# Fitting an antibody Fv to an archaeal acylphosphatase

The target was an acylphosphatase from Archaea: MKKSVRAYITGTVQGVFFREFIREKAEACGVKGYVRNLDDGRVEVWIEGNNKEVKEMLEACKEGPQHASIRRMDLLEEKYQGFKEFKVITI

The starting Fv, numbered sequentially along each chain, was: VH: QVQLVQSGAEVKKPGASVKVSCKAFGYTFTSYAIHWVRQAPGQGLEWVGWIVISLDFTNYAQKFQGRVTMTRDTSISTAYMELSRLRSDDTAVYYCARSDGTNYNFDIWGQGTMVTVSS VL: DIQMTQSPSSVSASVGDRVTIACRASESINNELNWYQQRPGKAPQLLIYAASKLQSGVPSRFSGSGSGTDFTLTINSLQPEDFATYYCQQTFSFPLTFGGGTKLEIK

Predicted structure:
């Protein structure tokens, strides 16, 4: 019933308020998990929710905020982790 | 044994649509993605887009956006590509190929489906 | 889009020769480069991934090298079955793009 997906997003996705956009969309879609910047310039988004919520969240990630350019999204299904909220991870 | 088997050749008129099928054998269909790649006669390879099977999540190359739809039916392990508003320069062999969702190594390819668009 | 330029477009060689095929990307793609072989009338087959890693079942006479923008495929000791067209493919950015191909012909 619940899905757990780890997305790796490549593009101009750091330094354009991308993580706040993702957090706002995650809360609107009702998904749990986190978003963080990776050392290689990608952004990692872990998304947990039902099928419809996860698909909506992935579509939001694909679109991105107005000044971001999304080049690629790598998607890995994971076991359900049970995240209780959606967090922005800074450190 | 792992393979992808595609539907047969199609002849279409300009303005029509075509739907090509790609049936998977010998592996867990929902654990992979399916890509579509076309090759015009005597030409190179062109990526059309992909679908992540388990998520029903798609990305299309911009030149096909609005004309292509990629779907799947997991009950029969089959992916589909539908291309609408066909024109003569859509004449090509259309291949399906699999990858996982984190890399784009096309390790298994279908045999290809020739789509001919002519008046 | 990332453009992939292959050279040469064709090469004639004899069985036993060493053949090198070049592929250049229009921007850095790190090591995200695959090589495919396509025999006439057949679907492409994966030879090399991640620039230099040999796909399972591919003979060791095939090797790949390079990173960034410049990549090579090398066939050591060409065999009769190697007469085919070879394509590079970047996997760094959508849309995924291929080189124009290098046709390898027997001399």
């Amino acid at each position: 019933m619940k899905k757990s997906v780890r997305a790796y997003i490549t593009g101009t996705v750091q330094g354009v308020f991308f993580r706040e956009f993702i957090r706002e969309k995650a809360e609107a879609c009702g998904v749990k998990g986190y978003v963080r910047n990776l050392d290689d310039g990608r952004v990692e988004v872990w998304i947990e929710g039902n099928n419809k919520e996860v698909k909506e969240m992935l579509e939001a990630c694909k679109e991105g905020p107005q000044h971001a350019s999304i080049r690629r999204m790598d998607l890995l299904e994971e076991k359900y982790q049970g995240f209780k909220e959606f967090k922005v991870i800074t450190i | 044994q792992v393979q992808l088997v595609q539907s047969g050749a199609e002849v279409k008129k300009p303005g029509a649509s075509v739907k090509v099928s790609c049936k998977a054998f010998g592996y867990t269909f929902t654990s992979y993605a399916i890509h579509w790649v076309r090759q015009a006669p005597g030409q190179g390879l062109e990526w059309v887009g992909w679908i992540v099977i388990s998520l029903d999540f798609t990305n299309y190359a911009q030149k096909f956006q609005g004309r292509v739809t990629m779907t799947r039916d997991t009950s029969i392990s089959t992916a589909y590509m539908e291309l609408s508003r066909l024109r003569s320069d859509d004449t090509a062999v259309y291949y399906c190929a699999r990858s996982d969702g984190t890399n784009y190594n096309f390790d298994i390819w279908g045999q290809g489906t020739m789509v001919t668009v002519s008046s | 889009d990332i453009q992939m330029t292959q050279s040469p477009s064709s090469v004639s060689a004899s069985v036993g020769d060493r053949v090198t095929i070049a592929c250049r990307a229009s921007e850095s793609i790190n090591n995200e480069l695959n090589w495919y072989q396509q025999r006439p009338g057949k679907a492409p087959q994966l030879l090399i991934y991640a620039a230099s890693k040999l796909q399972s079942g591919v003979p060791s006479r095939f090797s790949g090298s390079g990173s960034g923008t410049d990549f090579t495929l090398t066939i050591n000791s060409l065999q009769p079955e190697d007469f085919a067209t070879y394509y590079c493919q970047q996997t760094f950015s959508f849309p995924l793009t291929f080189g124009g191909g290098t046709k390898l012909e027997i001399k």

Every structure and every change in binding described here was predicted by computer, and none was measured.

## The helix face and the arginine pair

The first design combined heavy F57→N in CDR-H2 with light E27→D in CDR-L1, and its predicted grip on the target was far looser than that of the starting Fv. The ring of heavy F57 had lain against target L58, E59 and K62 on a helix and target M73 and L75 on a strand, while light E27 had formed a salt bridge with target R71. The mutant could not be placed reliably on the target, so its contacts were unknown.

Asparagine offered much less nonpolar surface than phenylalanine, and aspartate kept glutamate's charge with a shorter reach. Either could have contributed. The starting Fv remained the baseline, the best design so far and the parent of the next.

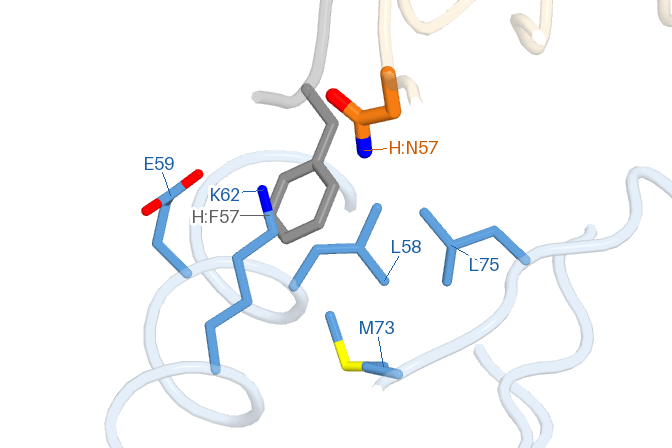
Heavy F57→N is shown with the old side chain in gray, the new one in orange, and target L58, E59, K62, M73 and L75 in blue. Dashes in these pictures mark polar contacts in a single prediction; the text goes by what most predictions agree on, which may be fewer bonds.

Light L96→F, in CDR-L3, pushed predicted binding upward. The leucine had made no consistent contact with the target, whereas the phenylalanine rested against target R72. Arginine has a hydrocarbon stem and a flat, charged tip, both of which suit an aromatic neighbor, so the larger side chain probably helped by reaching a surface that leucine had missed. This design became the baseline.

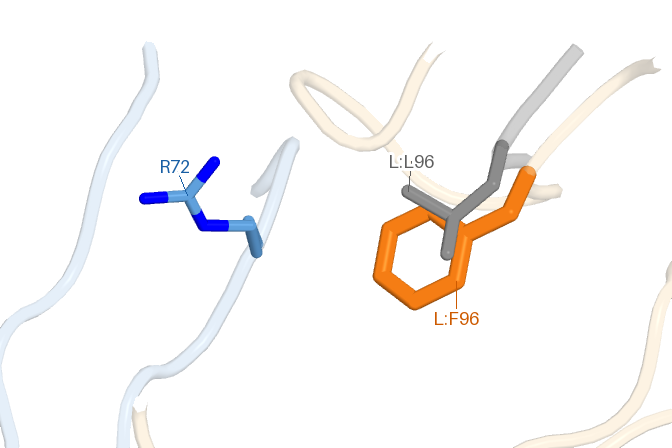
Light L96→F is shown beside target R72.

The sequence containing heavy Y104→W in CDR-H3 and light E32→Y in CDR-L1 was predicted to bind more tightly than the baseline. Heavy W104 kept the tyrosine's hydrogen bonds to target D74 and the backbone of target M73, but no longer leaned on target R72. Light Y32 settled against that arginine, replacing the salt bridge made by the glutamate.

The neighbors rearranged as well. Target R72 gained a hydrogen bond from the heavy T102 backbone, while losing its bond to the light F92 backbone and its contact with light F96. Target R71 gained a hydrogen bond with light S93 and side-chain contact with light F94. The new rings may have fitted better around the two arginines, although neither mutation could be credited alone. Both were carried forward with light F96.

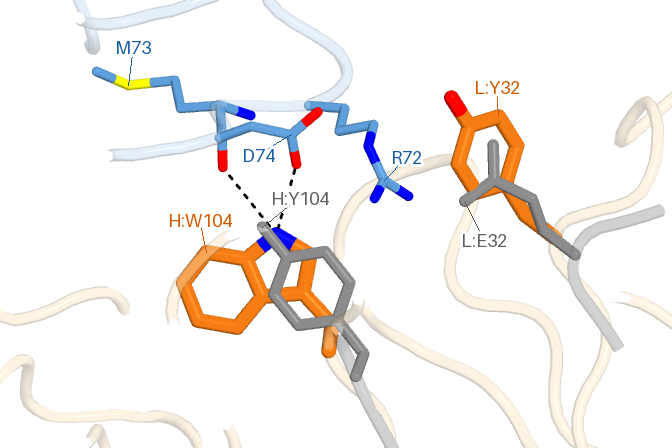
Heavy Y104→W and light E32→Y are shown with target R72, M73 and D74.

## Around target L75

Heavy G101→I in CDR-H3, together with light F92→W in CDR-L3, made the Fv a worse binder in the prediction. Heavy I101 preserved the glycine's backbone-to-backbone hydrogen bond with target L75 and added side-chain contact with that leucine. Light W92, like the phenylalanine before it, only grazed target R71 and R72. Meanwhile, heavy T102 came away from target L76, and the light F94 side chain from target R71 and M73. Added bulk may have unsettled either loop, and neither mutation was kept.

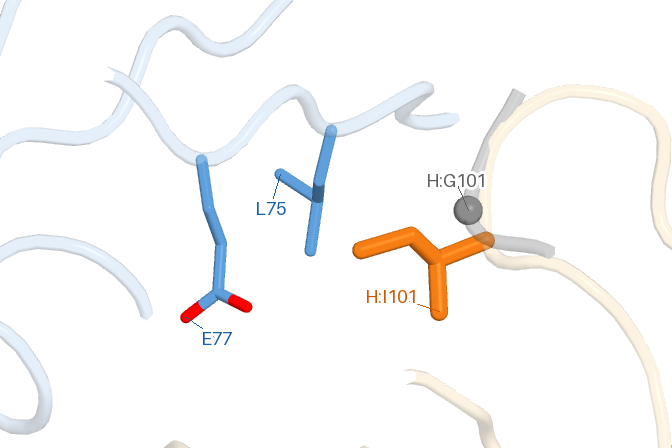
Heavy G101→I is shown with target L75 and E77.

The heavy F57→V design was expected to bind less avidly than the baseline. Valine touched only target K55 and L58 on the helix, giving up the ring's contacts with target E59, K62, M73 and L75. Light F94 also lost its packing against target R71 and M73. Hydrophobic character alone seemed insufficient here, probably because a short, branched side chain could not stretch from helix to strand. The phenylalanine stayed.

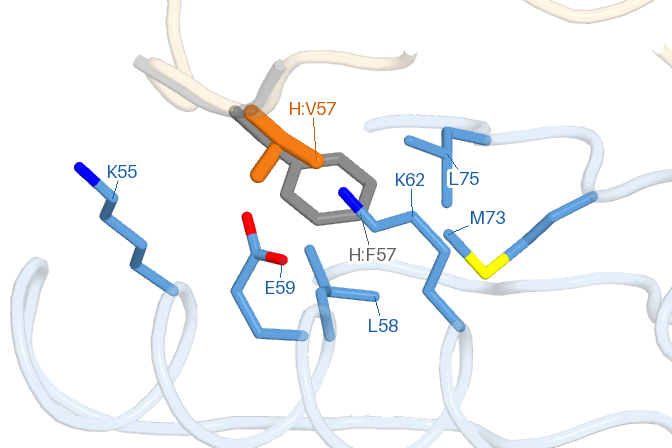
Heavy F57→V is shown among target K55, L58, E59, K62, M73 and L75.

## The target's arginines and lysines

Light Y32→D appeared to leave computed affinity lower. Aspartate formed a salt bridge with target R72, against which the tyrosine had rested. Heavy W104 gained contact with target R72 and D74, and light F92 with target R71. However, the hydrogen bonds from heavy T102 to target R72 and from light S93 to target R71 disappeared, as did the packing of light F94 against target R71. A complementary charge apparently did not repay the loss of the tyrosine, perhaps because charged groups must shed water to pair. The baseline was unchanged.

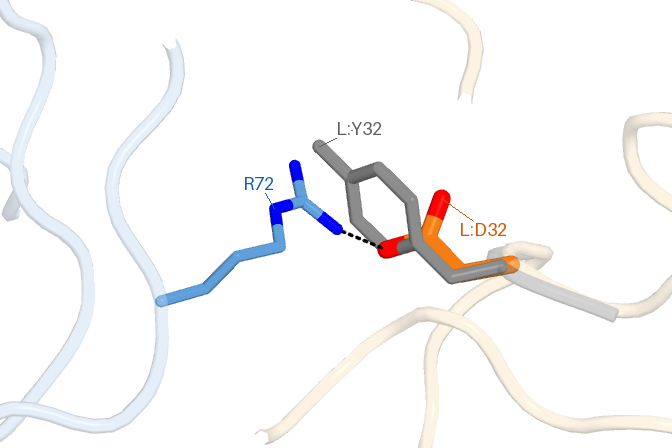
Light Y32→D is shown next to target R72.

With heavy D56→Y in CDR-H2 and light F94→Y in CDR-L3, the modelled grip was far looser than the baseline's. Heavy Y56 retained the backbone hydrogen bond to target K55 but lost the aspartate's salt bridge to it. Light Y94 kept its contacts with target R71 and R72, and hydrogen-bonded to the backbone of target M73 where the phenylalanine had simply lain against that residue. In CDR-H3, the backbone bonds from heavy G101 to target L75 and from heavy T102 to target R72 were lost. This design could not separate the effects of the two mutations, and both were dropped.

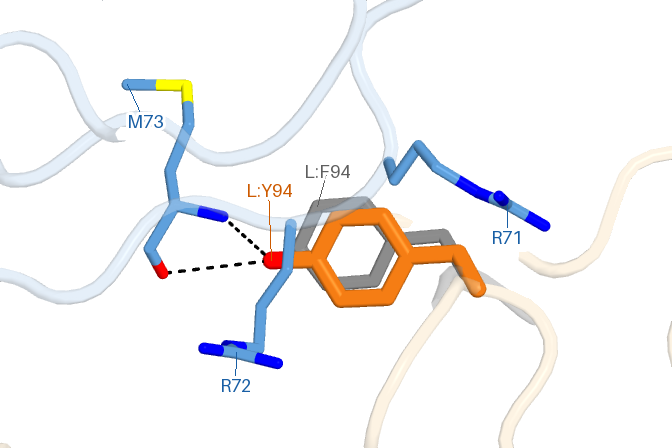
Light F94→Y is shown with target R71, R72 and M73.

Light T91→I, in CDR-L3, pushed predicted binding sharply downward. Its own contact, a backbone hydrogen bond to target R72, survived. Elsewhere, heavy T102 lost its bond to that arginine and light F94 eased away from target R71 and M73, but these shifts did not clearly explain so large a fall. Threonine's hydroxyl or smaller size may have supported the shape of the loop. The baseline kept it.

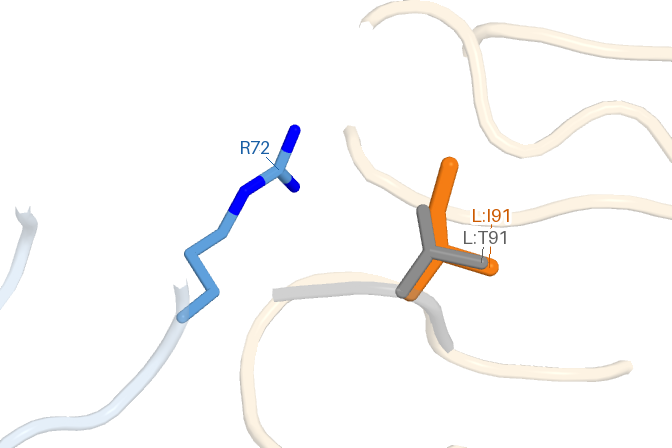
Light T91→I is shown beside target R72.

The sequence containing heavy N59→D, in CDR-H2, was computed to bind far more loosely. Asparagine had only brushed target K62, whereas aspartate lay against it and formed a salt bridge. The only losses were the light F94 side-chain contacts with target R71 and M73, so the contacts left the result largely unexplained. As at light position 32, gaining a salt bridge did not guarantee a better prediction. The mutation was discarded.

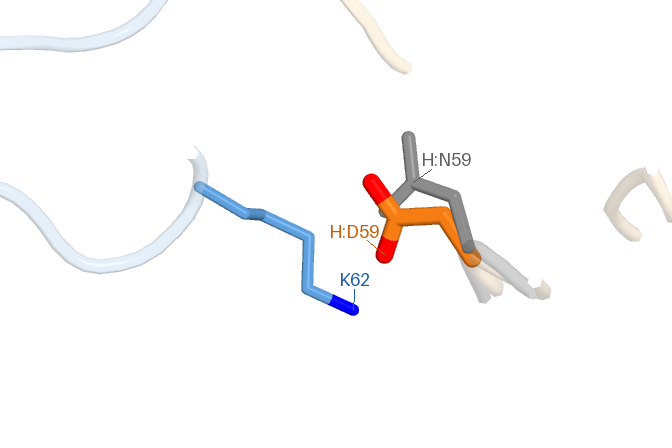
Heavy N59→D is shown with target K62.

Light Y32→F made the Fv a much worse predicted binder. The ring still rested on target R72, although heavy T102 lost its bond to that arginine and light F94 its packing against target R71 and M73. Only a hydroxyl had been removed, and it had shown no hydrogen bond to the target. Since aspartate had cost less than phenylalanine, a polar group here may have helped organize nearby loops or water, with tyrosine supplying both polarity and a ring. Light Y32 was retained.

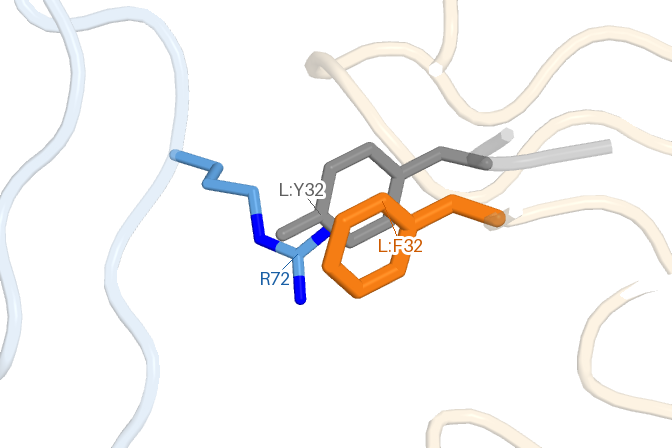
Light Y32→F is shown against target R72.

The design carrying heavy D56→Y alone was expected to bind far less avidly than the baseline. Again the backbone hydrogen bond to target K55 persisted and the salt bridge vanished. Heavy S54 also lost its backbone bond to target K3, and light F94 its packing against target R71 and M73. This mutation was therefore enough to cause a large predicted loss without light F94→Y, whose own effect remained unknown. The charge pair with target K55 probably mattered, and the aspartate stayed.

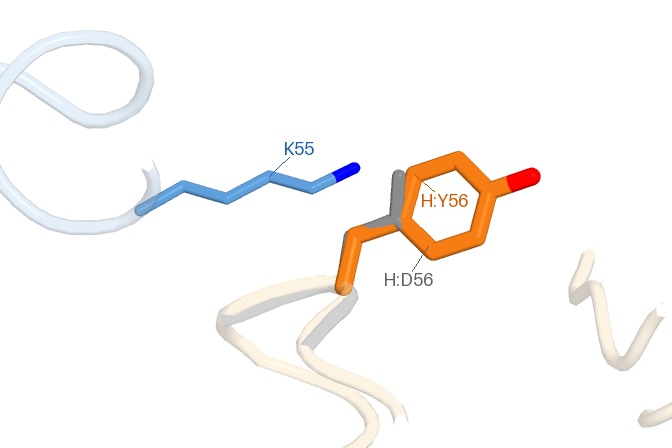
Heavy D56→Y is shown beside target K55.

## The heavy-chain loops along the strands

Heavy F57→M seemed to leave modelled affinity much lower. Methionine still reached target L58, E59, K62 and M73, but missed target L75. Heavy L55 gained contact with target K3 as heavy S54 lost its bond there, and light F94 parted from target M73. Methionine preserved more of the original contacts than valine had, yet fared worse, so coverage alone did not explain the results. A flat, rigid ring may have suited this surface better than either aliphatic side chain. The baseline stood.

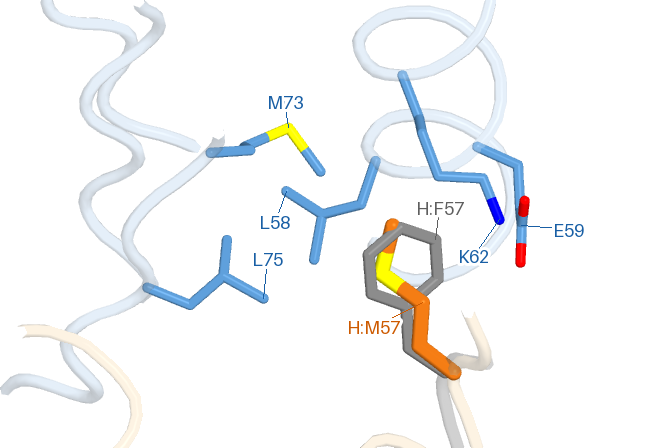
Heavy F57→M is shown among target L58, E59, K62, M73 and L75.

The heavy G101→P design had a tighter predicted grip than the baseline. Proline kept the backbone hydrogen bond with target L75, presumably through its carbonyl, since it has no amide hydrogen to donate. No contact was added, so a plausible explanation was that proline held CDR-H3 near its bound shape, which flexible glycine or bulky isoleucine might do less well.

Heavy T102 lost its bond to target R72, and light F94 its packing against target R71 and M73. The same losses had accompanied several poorer designs, and their appearance here made them doubtful explanations for those results. Heavy P101 joined the baseline.

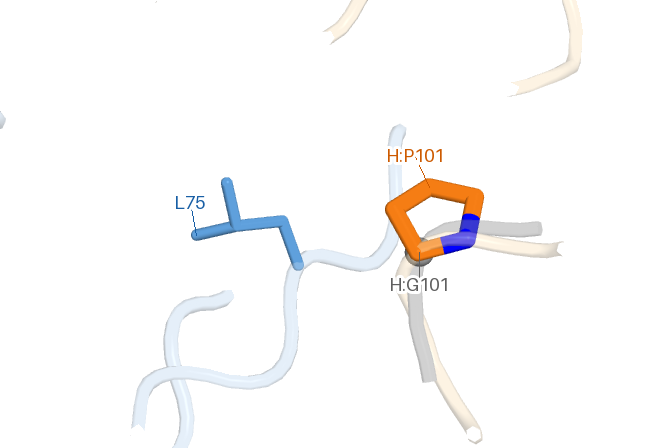
Heavy G101→P is shown with target L75.

Heavy N103→Q, in CDR-H3, moved predicted binding essentially nowhere. Both amides merely skimmed target R72. Heavy T102 regained its bond to that arginine and touched target D74, and light F94 again leaned on target R71, without a clear net benefit. This peripheral position apparently tolerated a slightly longer side chain, but the mutation was not carried forward.

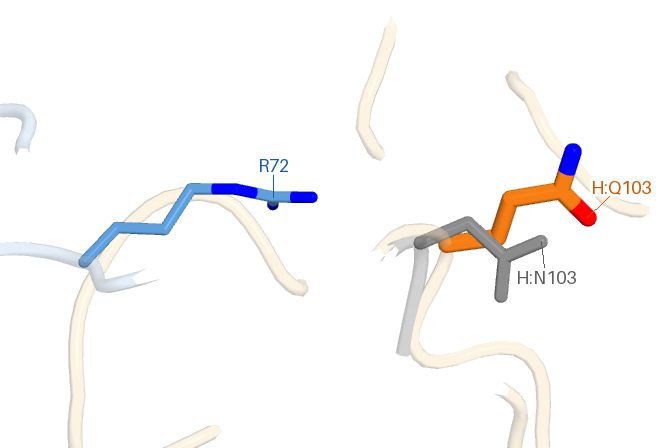
Heavy N103→Q is shown near target R72.

The sequence containing heavy F57→R was predicted to bind far more loosely. No dependable bound arrangement emerged, so the arginine's contacts could not be read. It would have brought a positive charge to the place where phenylalanine had met nonpolar target L58, M73 and L75, close to the similarly charged target K62. That was probably a poor match, even with target E59 nearby. Heavy F57 remained.

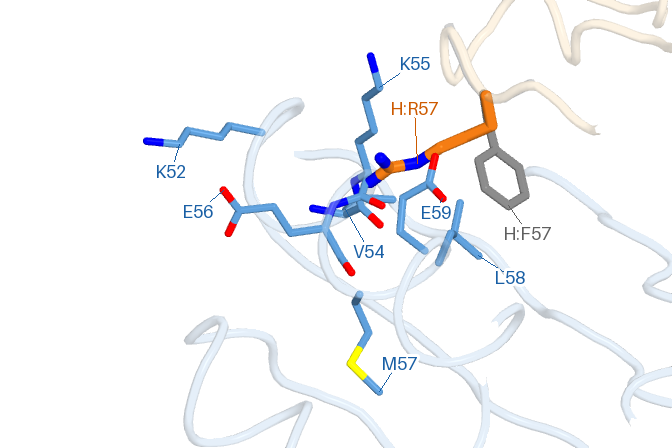
Heavy F57→R is overlaid on the baseline's pose, with target K52, V54, K55, E56, M57, L58 and E59 drawn.

Heavy L55→E, in CDR-H2, made the Fv bind much worse in the prediction. Leucine had rested against target V5, whereas the mutant Fv sat differently on the target, with its glutamate lying against target K87 in a salt bridge. A charge was probably unwelcome beside the valine, and the new pairing did not compensate for leaving the original arrangement. The mutation was not kept.

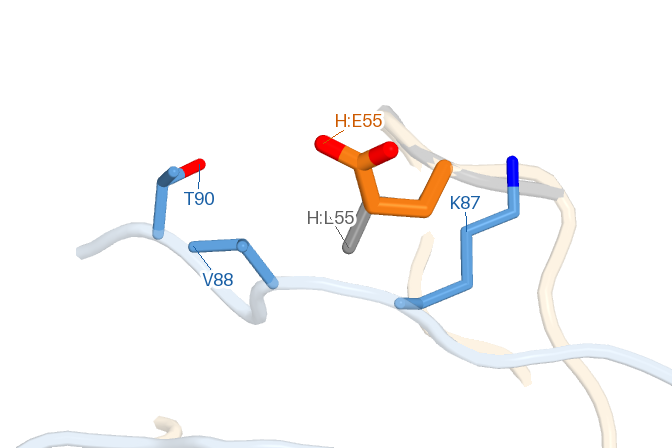
Heavy L55→E is shown with the baseline Fv overlaid on the new pose, beside target K87, V88 and T90.

## The whole interface

The best design overall carried heavy G101→P and Y104→W with light E32→Y and L96→F. It was predicted to bind far better than the starting Fv, and its interface was modelled with confidence.

Its sequence was: VH: QVQLVQSGAEVKKPGASVKVSCKAFGYTFTSYAIHWVRQAPGQGLEWVGWIVISLDFTNYAQKFQGRVTMTRDTSISTAYMELSRLRSDDTAVYYCARSDPTNWNFDIWGQGTMVTVSS VL: DIQMTQSPSSVSASVGDRVTIACRASESINNYLNWYQQRPGKAPQLLIYAASKLQSGVPSRFSGSGSGTDFTLTINSLQPEDFATYYCQQTFSFPFTFGGGTKLEIK

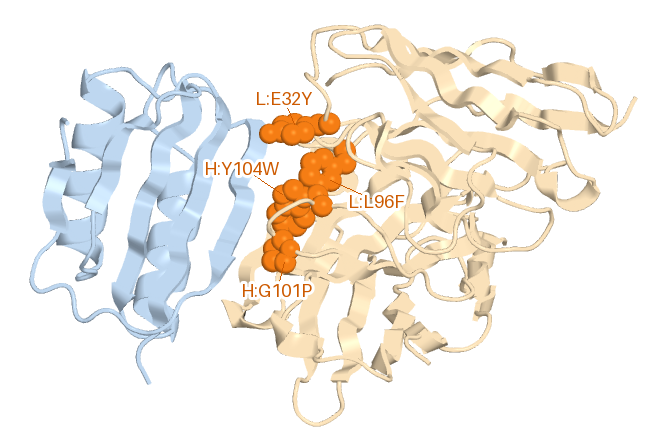
The final complex is shown with the target in pale blue, the Fv in pale orange, and the side chains that differ from the start as orange spheres.

On the helix side, the predictions favored phenylalanine at heavy 57 to span helix and strand, aspartate at heavy 56 to pair with target K55, and nonpolar leucine at heavy 55 against target V5. Along the strand, they favored proline at heavy 101, with its backbone bonded to target L75. Tryptophan at heavy 104 supplied hydrogen bonds to target M73 and D74, although its benefit was never isolated.

Around target R72, the predictions favored tyrosine at light 32, hydroxyl included, and threonine at light 91. They also favored phenylalanine at light 96, though its direct contact did not persist. Light E27, S93 and F94 held target R71 through a salt bridge, hydrogen bonds and packing.

The predictions argued against replacing the heavy 57 ring with small, flexible or charged side chains, removing the charge at heavy 56, or putting isoleucine at light 91. They also disfavored acids at heavy 55, heavy 59 and light 32, even though each found a salt bridge. On this lysine- and arginine-rich surface, they favored well-placed aromatic rings and a restrained CDR-H3 over added negative charge.